Engineer: The target is a cupin type-2 domain-containing protein.

Target sequence: MSTSITNDFETRRYRLADVAKKGDVATRTPIYSTDSTSGVVWVLKPGQEIKPHGHAKADDIWICIQGEGVFYPTPNEQRPITKGDIIVSAKGMCHGMKNTGTEDFIFVGILAPVPADYFPIEG

Starting minibinder: QDVIKMINELNKEMSGELLTIVMPEDDEGFERRIQQFSPEQRELLRRLRKLMRKAMTEDDTPKFKKDMAETIEEVRKAFKGLGLV

Computed backbone of the complex, before any changes:
């Protein structure tokens, strides 16, 4: 069902439990898109991974909702992350993560501005 | 990751234009950008976009590498290399 964001409050509200999906790999589900930004929710089961990558023309803001894991500030570095963390990857900065915990890791990702590019980063 | 190396080579063959078409995160923008191409070309670009997103979250397997290589070869044939971008 197509959803447009209007002045009607219900078109502006999303619930993560209704939007979030998970699967056999780290799963990205769009929440919304405007002319300026887009938002997605990621769900990673234990052991799933988002490989190191960057966006040359956009900032990527991760708001960690649930779980524990390690974040990749470079392809060769791991730093612990957990619910409550906000992680900003400015244009071109490496980011990725692995769920090293025992429950699903859930975060909201916001890209600004859009459209964003994507490039893998290998060590 | 071998599938990333394959994509980067194809992107160079297309003067860097392939990734600007298929990689931006906005699905609506992607579909708008590919309207200029034939139905066969659009389907190949959709397959390529799916495989490139898969590379973000999955390791190479023999099947994944085969799927990527086949799609890339079909793209080469359908777009005639550099002259299409």
């Amino acid at each position: 069902m197509s959803t447009s964001i209007t002045n009607d409050f219900e078109t502006r509200r999303y619930r993560l439990a209704d939007v979030a999906k998970k699967g056999d790999v780290a799963t990205r589900t769009p929440i919304y898109s405007t002319d300026s930004t887009s938002g997605v929710v990621w769900v990673l089961k234990p052991g799933q991974e988002i490989k190191p990558h960057g966006h040359a023309k956009a900032d990527d803001i991760w708001i960690c909702i649930q779980g524990e894991g390690v974040f990749y500030p470079t392809p060769n570095e791991q730093r612990p992350i957990t619910k409550g963390d906000i992680i900003v990857s400015a244009k071109g900065m490496c980011h990725g993560m692995k769920n090293t915990g025992t429950e699903d890791f859930i975060f909201v990702g916001i890209l600004a501005p859009v459209p964003a590019d994507y490039f893998p980063i290998e060590g | 990751q071998d599938v990333i190396k394959m994509i980067n080579e194809l992107n160079k063959e297309m003067s860097g234009e392939l990734l600007t078409i298929v990689m931006p995160e906005d699905d609506e923008g992607f579909e708008r950008r590919i309207q200029q191409f034939s139905p066969e070309q659009r389907e190949l670009l959709r397959r390529l976009r799916k495989l490139m997103r898969k590379a973000m979250t999955e390791d190479d397997t023999p099947k994944f590498k085969k799927d990527m290589a086949e799609t890339i070869e079909e793209v080469r044939k359908a777009f005639k290399g550099l002259g299409l971008v």

All structures and outcomes here are model predictions, and none is an experimental measurement.

What does the binder swap R53E do?

Analyst: Binder Arg53, in helix 4, sits near target Arg28, putting like charges together. With glutamate there, computed binding stays about level. Glu53 only grazes target Arg28 and Tyr118, while binder Met56 loses its packing against target Trp42 and Ile50. Those losses may offset any relief from repulsion. The starting sequence remains the working design.

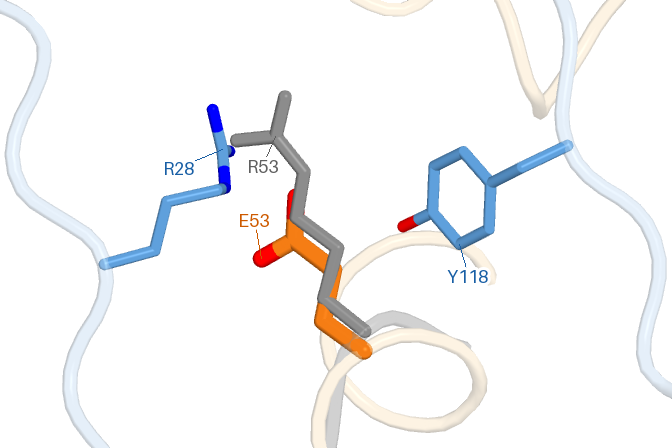
The binder's R53E swap, with the old side chain gray, the new one orange, and target Arg28 and Tyr118 blue. Here and below, any dashes link polar atoms that lie close in one sampled model; the text goes by what most predictions agree on, which may be fewer bonds.

Engineer: What about E25D, M52Q and R53Q together?

Analyst: The binder's loop residue Glu25 forms a salt bridge with target Arg28, rests against Leu111 and shares a backbone hydrogen bond with Ala116. In helix 4, Met52 brushes target Tyr118 and Arg53 lies near target Arg28. Computed binding goes down, and the candidate has no reliably predicted pose. The shorter aspartate may not reach its partner, but no single swap can be blamed.

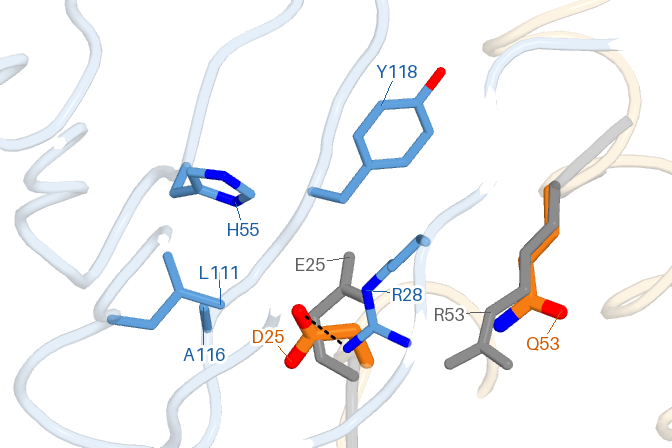
E25D and R53Q, with target Arg28, Leu111, Ala116 and Tyr118.

Engineer: And E25K alone?

Analyst: This reverses the charge that pairs with target Arg28. Down goes computed binding, again without a trustworthy placement of the binder. Lysine probably turns an attraction into a repulsion, so the working design keeps Glu25.

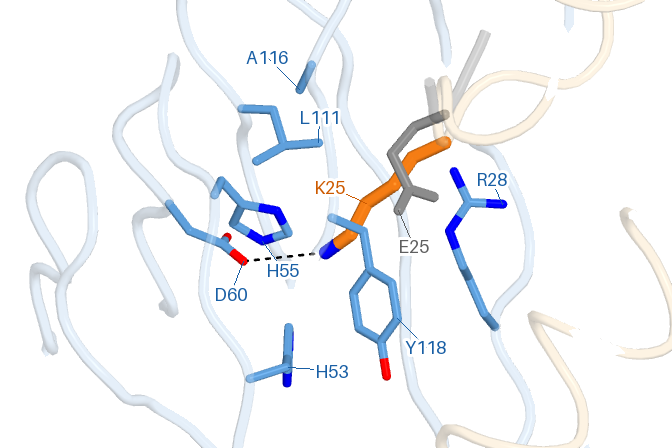
E25K among target residues including Arg28, Leu111 and Ala116.

Engineer: How does E58T fare?

Analyst: Binder Glu58, in the loop after helix 4, leans on target Val25. The swap leaves computed binding essentially unchanged. Thr58 makes only glancing contact with target Val25 and Lys51, which suggests that glutamate's charge and length contribute little here. Glu58 stays.

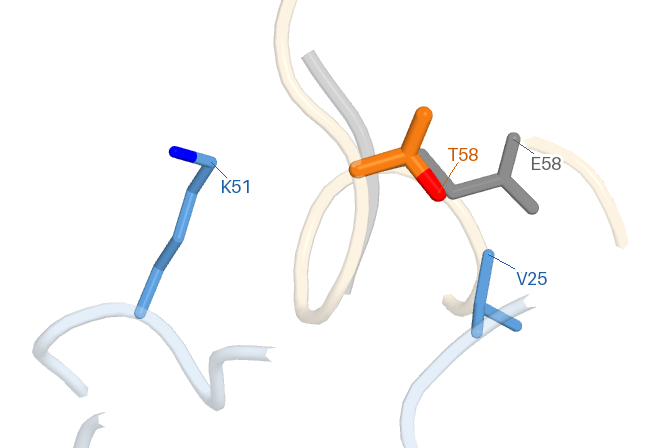
E58T beside target Val25 and Lys51.

Engineer: What happens next door with T57V?

Analyst: Binder Thr57, in helix 4, lies against target Ala26 and Trp42. Computed binding goes up, and the swap joins the working design. Val57 keeps both contacts and adds target Val25. Valine resembles threonine in shape but has a methyl in place of the hydroxyl, which likely suits this nonpolar patch. Elsewhere, a backbone hydrogen bond appears between binder Met52 and target Tyr118, while one between binder Gln1 and target Glu122 disappears.

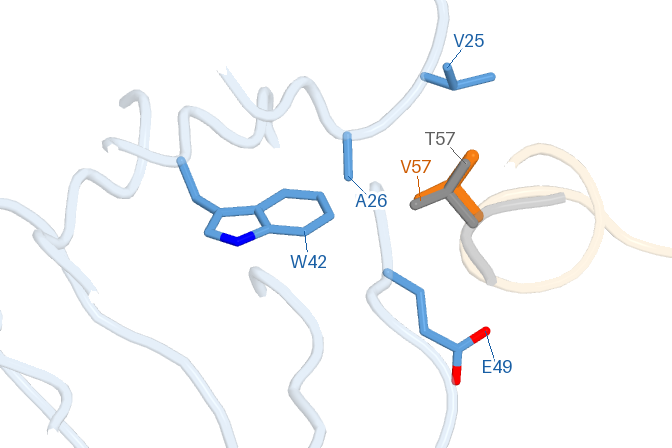
T57V with target Val25, Ala26, Trp42 and Glu49.

Engineer: What does G16D do?

Analyst: Binder Gly16, in helix 2, has no consistent contact with the target. With aspartate, computed binding goes up, so this swap is carried forward. Asp16 has no steady partner in this pose either, and target Tyr118 now touches binder Arg53 instead of Met23. The contacts don't explain the gain, though replacing a flexible glycine might steady the helix.

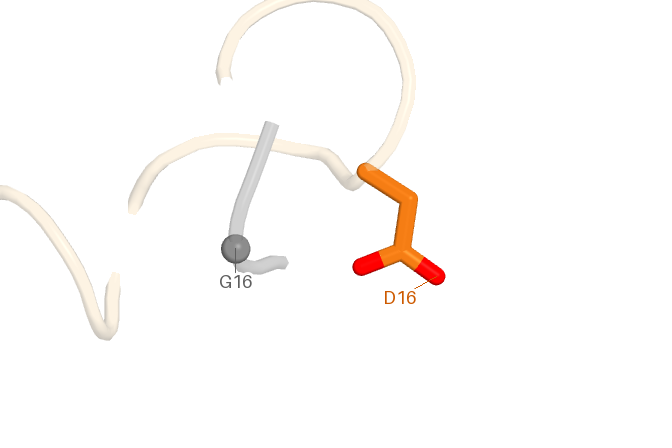
G16D, with the old binder laid onto the new pose and no target residue near enough to draw.

Engineer: How about R53Q on that background?

Analyst: Binder Arg53 is still near target Arg28, and now has packing and a backbone hydrogen bond with target Tyr118. Computed binding holds about steady. Gln53 merely skims Arg28, while binder Met23 regains target Tyr118 and binder Met56 picks up target Trp42 and Ile50. The trades appear to cancel, and the swap isn't kept.

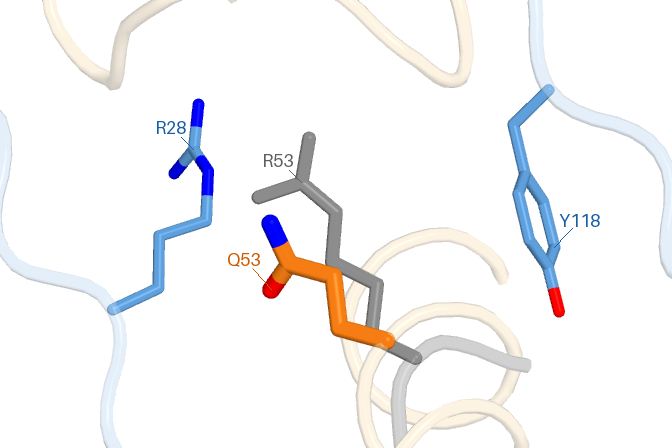
R53Q near target Arg28 and Tyr118.

Engineer: What comes of combining I4A, M23G and D26N?

Analyst: Binder Ile4, in helix 1, contacts target Pro120 and Glu122. In the binder's loop, Met23 lightly touches target Ala116, Asp117 and Tyr118, and Asp26 grazes target Pro115. Computed binding goes up sharply, and all three enter the working design.

The pose shifts. Ala4 still meets target Pro120, Gly23 remains a faint contact, and Asn26 hydrogen-bonds to target Ser33. Binder Ile7 settles onto target Tyr118, and binder Asn8 rests on target Pro120 and hydrogen-bonds to its backbone. Binder Glu25 gives up its salt bridge and backbone bond. Smaller side chains may let helix 1 seat more closely, but this candidate can't separate the three effects.

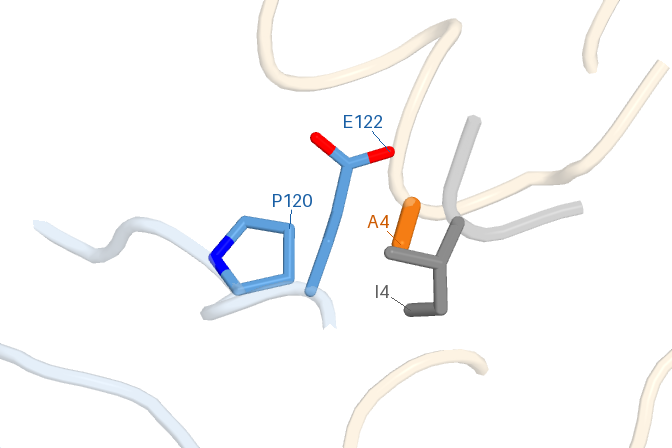
I4A with target Pro120 and Glu122.

Engineer: What does R53Q do in the shifted pose?

Analyst: Binder Arg53 again neighbors the positive charge of target Arg28. There is no real change in computed binding, and Gln53 finds no steady partner. Since neither neutralizing nor reversing this charge has helped, the repulsion probably costs little. Arg53 remains.

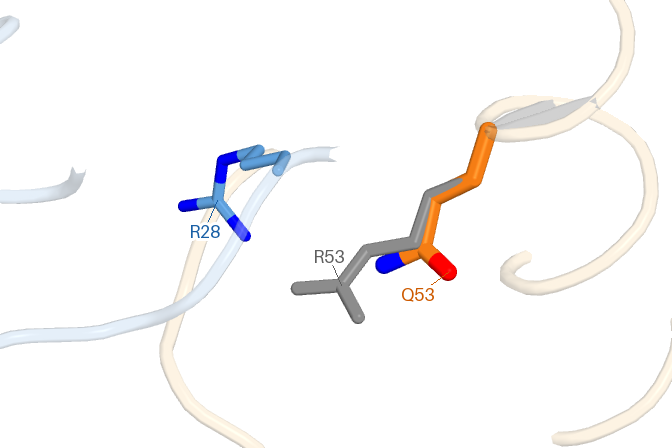
R53Q beside target Arg28.

Engineer: And I7F?

Analyst: Binder Ile7, in helix 1, nestles against target Tyr118 and Pro120. Computed binding goes down steeply. Phe7 touches the same two residues, and binder Gln1 adds contact with target Lys51, so the contacts alone don't account for the drop. A larger, rigid ring may fit badly where isoleucine fits well. The working design keeps Ile7.

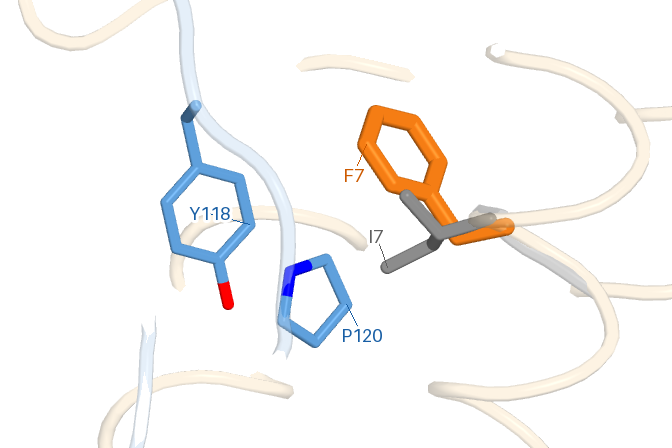
I7F against target Tyr118 and Pro120.

Engineer: What about D2S, near the binder's amino terminus?

Analyst: Binder Asp2 sits in a loop with no lasting target contact. Here computed binding goes up, and the swap is adopted. The new serine hydrogen-bonds to target Glu122, and binder Glu28 gains a hydrogen bond to the target's own Ser2. A hydroxyl can donate a hydrogen bond to a carboxylate that aspartate would repel, which plausibly explains the gain.

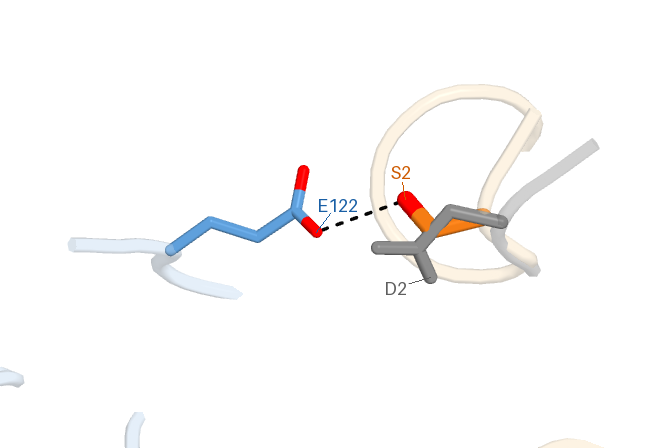
D2S next to target Glu122.

Engineer: How does N8Y turn out?

Analyst: Binder Asn8, in helix 1, lies on target Pro120 and hydrogen-bonds to its backbone. With tyrosine, computed binding goes down a long way. Tyr8 holds no stable contact with the target. The short amide seems to have a reach and geometry that the bulky ring can't reproduce, so Asn8 stays.

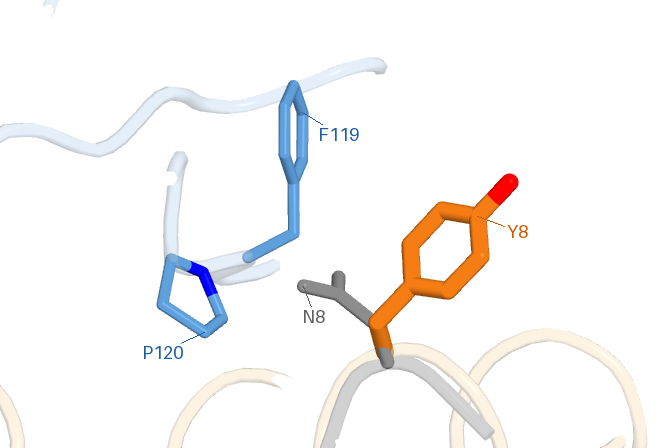
N8Y with target Phe119 and Pro120.

Engineer: Suppose T20M, P24W and A55Y come together?

Analyst: Binder Thr20, in helix 2, touches target Lys57, Pro115 and Ala116. The binder's loop residue Pro24 sits against target Leu111, Ala116 and Asp117, with a backbone hydrogen bond to target Arg28. Binder Ala55, in helix 4, just brushes target Lys51 and Tyr118. Computed binding goes down for this candidate, and it is set aside.

Met20 adds target Asp117. Trp24 trades proline's contacts for target Pro115 and a backbone bond with Ala116, and Tyr55 engages target Lys51 and Pro120. However, binder Ile7 comes off target Tyr118, and binder Asp16 loses a contact it has by now acquired with target Lys57. The added bulk may make local contacts at the expense of the overall fit.

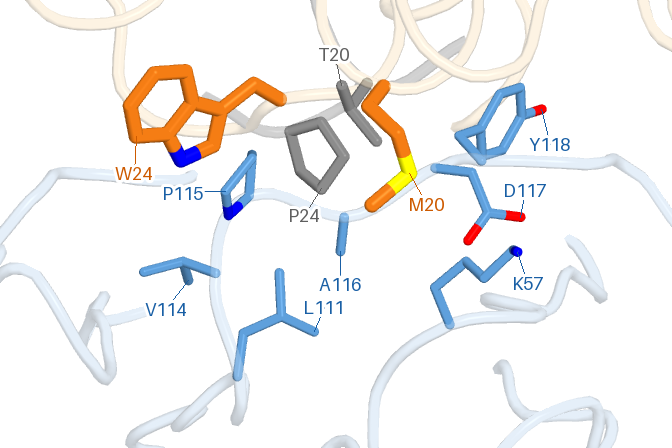
P24W and T20M, with target Lys57, Leu111, Pro115, Ala116 and Asp117.

Engineer: What about T20S, G23M and P24E?

Analyst: Binder Thr20 and Pro24 both meet the target loop around Ala116, which binder Gly23 only skims. The combination sends computed binding down, leaving the working design as it is. Ser20 retains only target Pro115, Met23 lies against target Asp117 and Tyr118, and Glu24 has no steady partner. Binder Glu25 recovers its salt bridge with target Arg28, but binder Met56 loses target Ile50. Losing the threonine and proline packing is a plausible cause, though the methionine may contribute too.

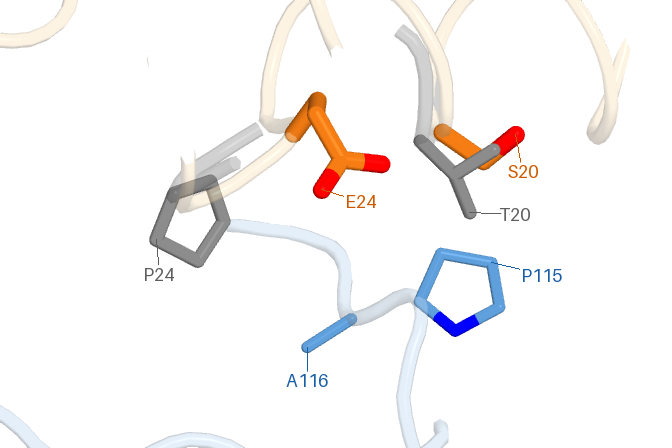
P24E and T20S near target Pro115 and Ala116, with the old binder laid onto the new pose.

Engineer: What does E58P do?

Analyst: Binder Glu58 still rests on target Val25. Computed binding goes down heavily, so the swap is dropped. Pro58 contacts target Glu49 and Lys51 instead, binder Met56 loses target Ile50, and binder Glu28 loses its bond to target Ser2. Threonine is tolerated here in the starting design, so the likely trouble is proline's constraint on the loop backbone rather than the missing charge.

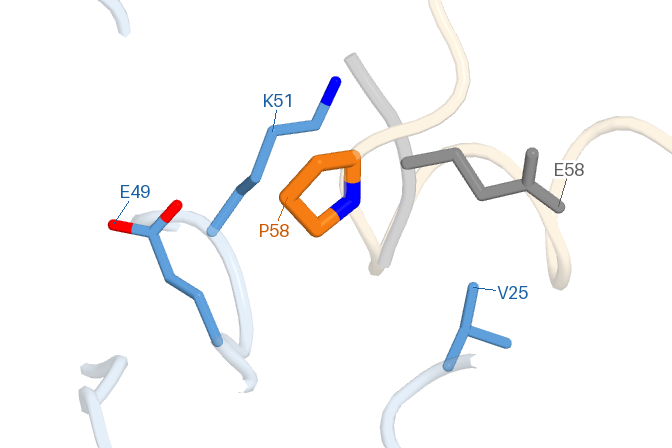
E58P with target Val25, Glu49 and Lys51.

Engineer: And A4I by itself?

Analyst: Binder Ala4 touches target Pro120 and Glu122 in the working design. When isoleucine returns, computed binding goes down. Ile4 reaches the same residues, but two hydrogen bonds vanish: binder Ser2 to target Glu122, and binder Glu28 to target Ser2. The larger side chain may prop helix 1 away from its preferred seat. Ala4 is retained.

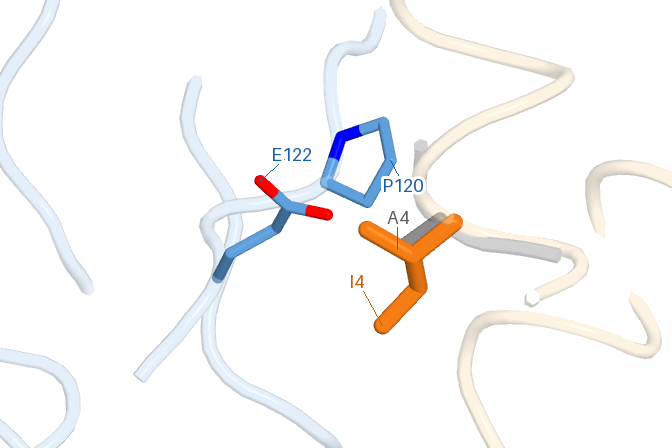
A4I beside target Pro120 and Glu122.

Engineer: How does G23V compare?

Analyst: The binder's loop residue Gly23 has only faint contact with target Ala116, Asp117 and Tyr118. Valine takes computed binding down. Val23 gains packing with target Tyr118, but binder Pro24 loses target Leu111 and binder Met56 loses target Ile50. Glycine stays, and it probably permits a loop shape or close approach that a branched side chain hinders.

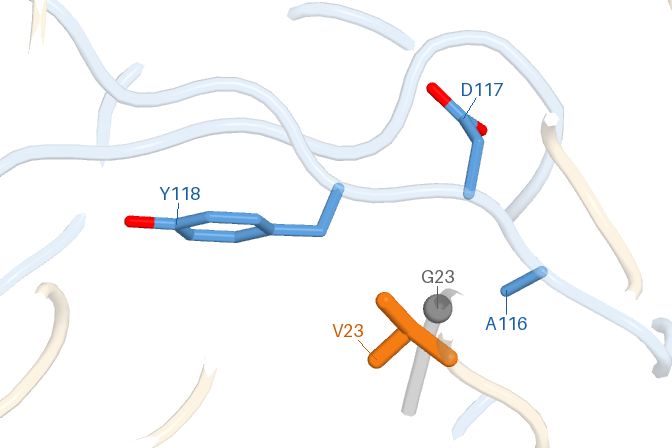
G23V with target Ala116, Asp117 and Tyr118.

Engineer: What happens with A4I, T20E and G23M together?

Analyst: Binder Ala4 meets target Pro120 and Glu122, binder Thr20 meets target Lys57, Pro115 and Ala116, and binder Gly23 skims the target loop. Computed binding goes down by a wide margin. Ile4 keeps alanine's partners, Glu20 hardly reaches target Lys57, and Met23 makes only light contact. Binder Ser2 loses its bond to target Glu122, and binder Ile7 and Asn11 both let go of target Tyr118.

Binder Glu25 regains its original contacts, suggesting a slide toward the starting pose. A4I is unfavorable alone, but the further loss can't be divided between the other two swaps. None is kept.

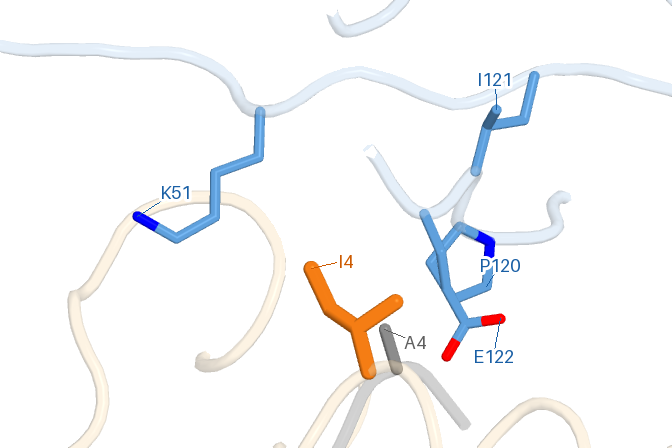
A4I among target Lys51, Pro120, Ile121 and Glu122.

Engineer: Which design ranks best overall?

Analyst: It is the working design carrying D2S, I4A, G16D, M23G, D26N and T57V. Its computed binding is far above that of the start, and its interface is predicted with confidence.

Final sequence: QSVAKMINELNKEMSDELLTIVGPENDEGFERRIQQFSPEQRELLRRLRKLMRKAMVEDDTPKFKKDMAETIEEVRKAFKGLGLV

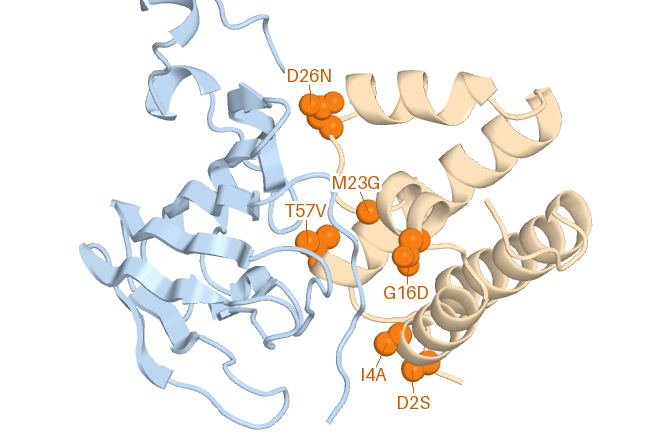
The whole final complex, with the target pale blue, the binder pale orange and side chains that differ from the start as orange spheres.

Engineer: So what does this target want from a binder?

Analyst: The predictions favor a close fit along the target loop from Pro115 to Glu122. On the binder, that means a hydrogen-bond donor like Ser2, a small Ala4, an aliphatic Ile7, and the amides of Asn8 and Asn11 bonding to the target backbone. Compact Thr20 and Pro24 cover the stretch around target Ala116, with glycine preferred at binder position 23. Binder Asp16 forms a salt bridge with target Lys57 in the final pose.

They also favor nonpolar side chains on helix 4. Binder Val57 covers target Val25, Ala26 and Trp42. Binder Met56, though never varied, contacts target Trp42, Ile50, His53 and Tyr118 and shares a backbone bond with target Lys51, which also pairs with binder Asp59.

The predictions argue against aromatic rings at binder positions 7 and 8, extra bulk at 4 and 23, and proline at 58. Changing the charge at 53 brings no computed gain, and a new contact seems to be worth little if it unseats the ones around it.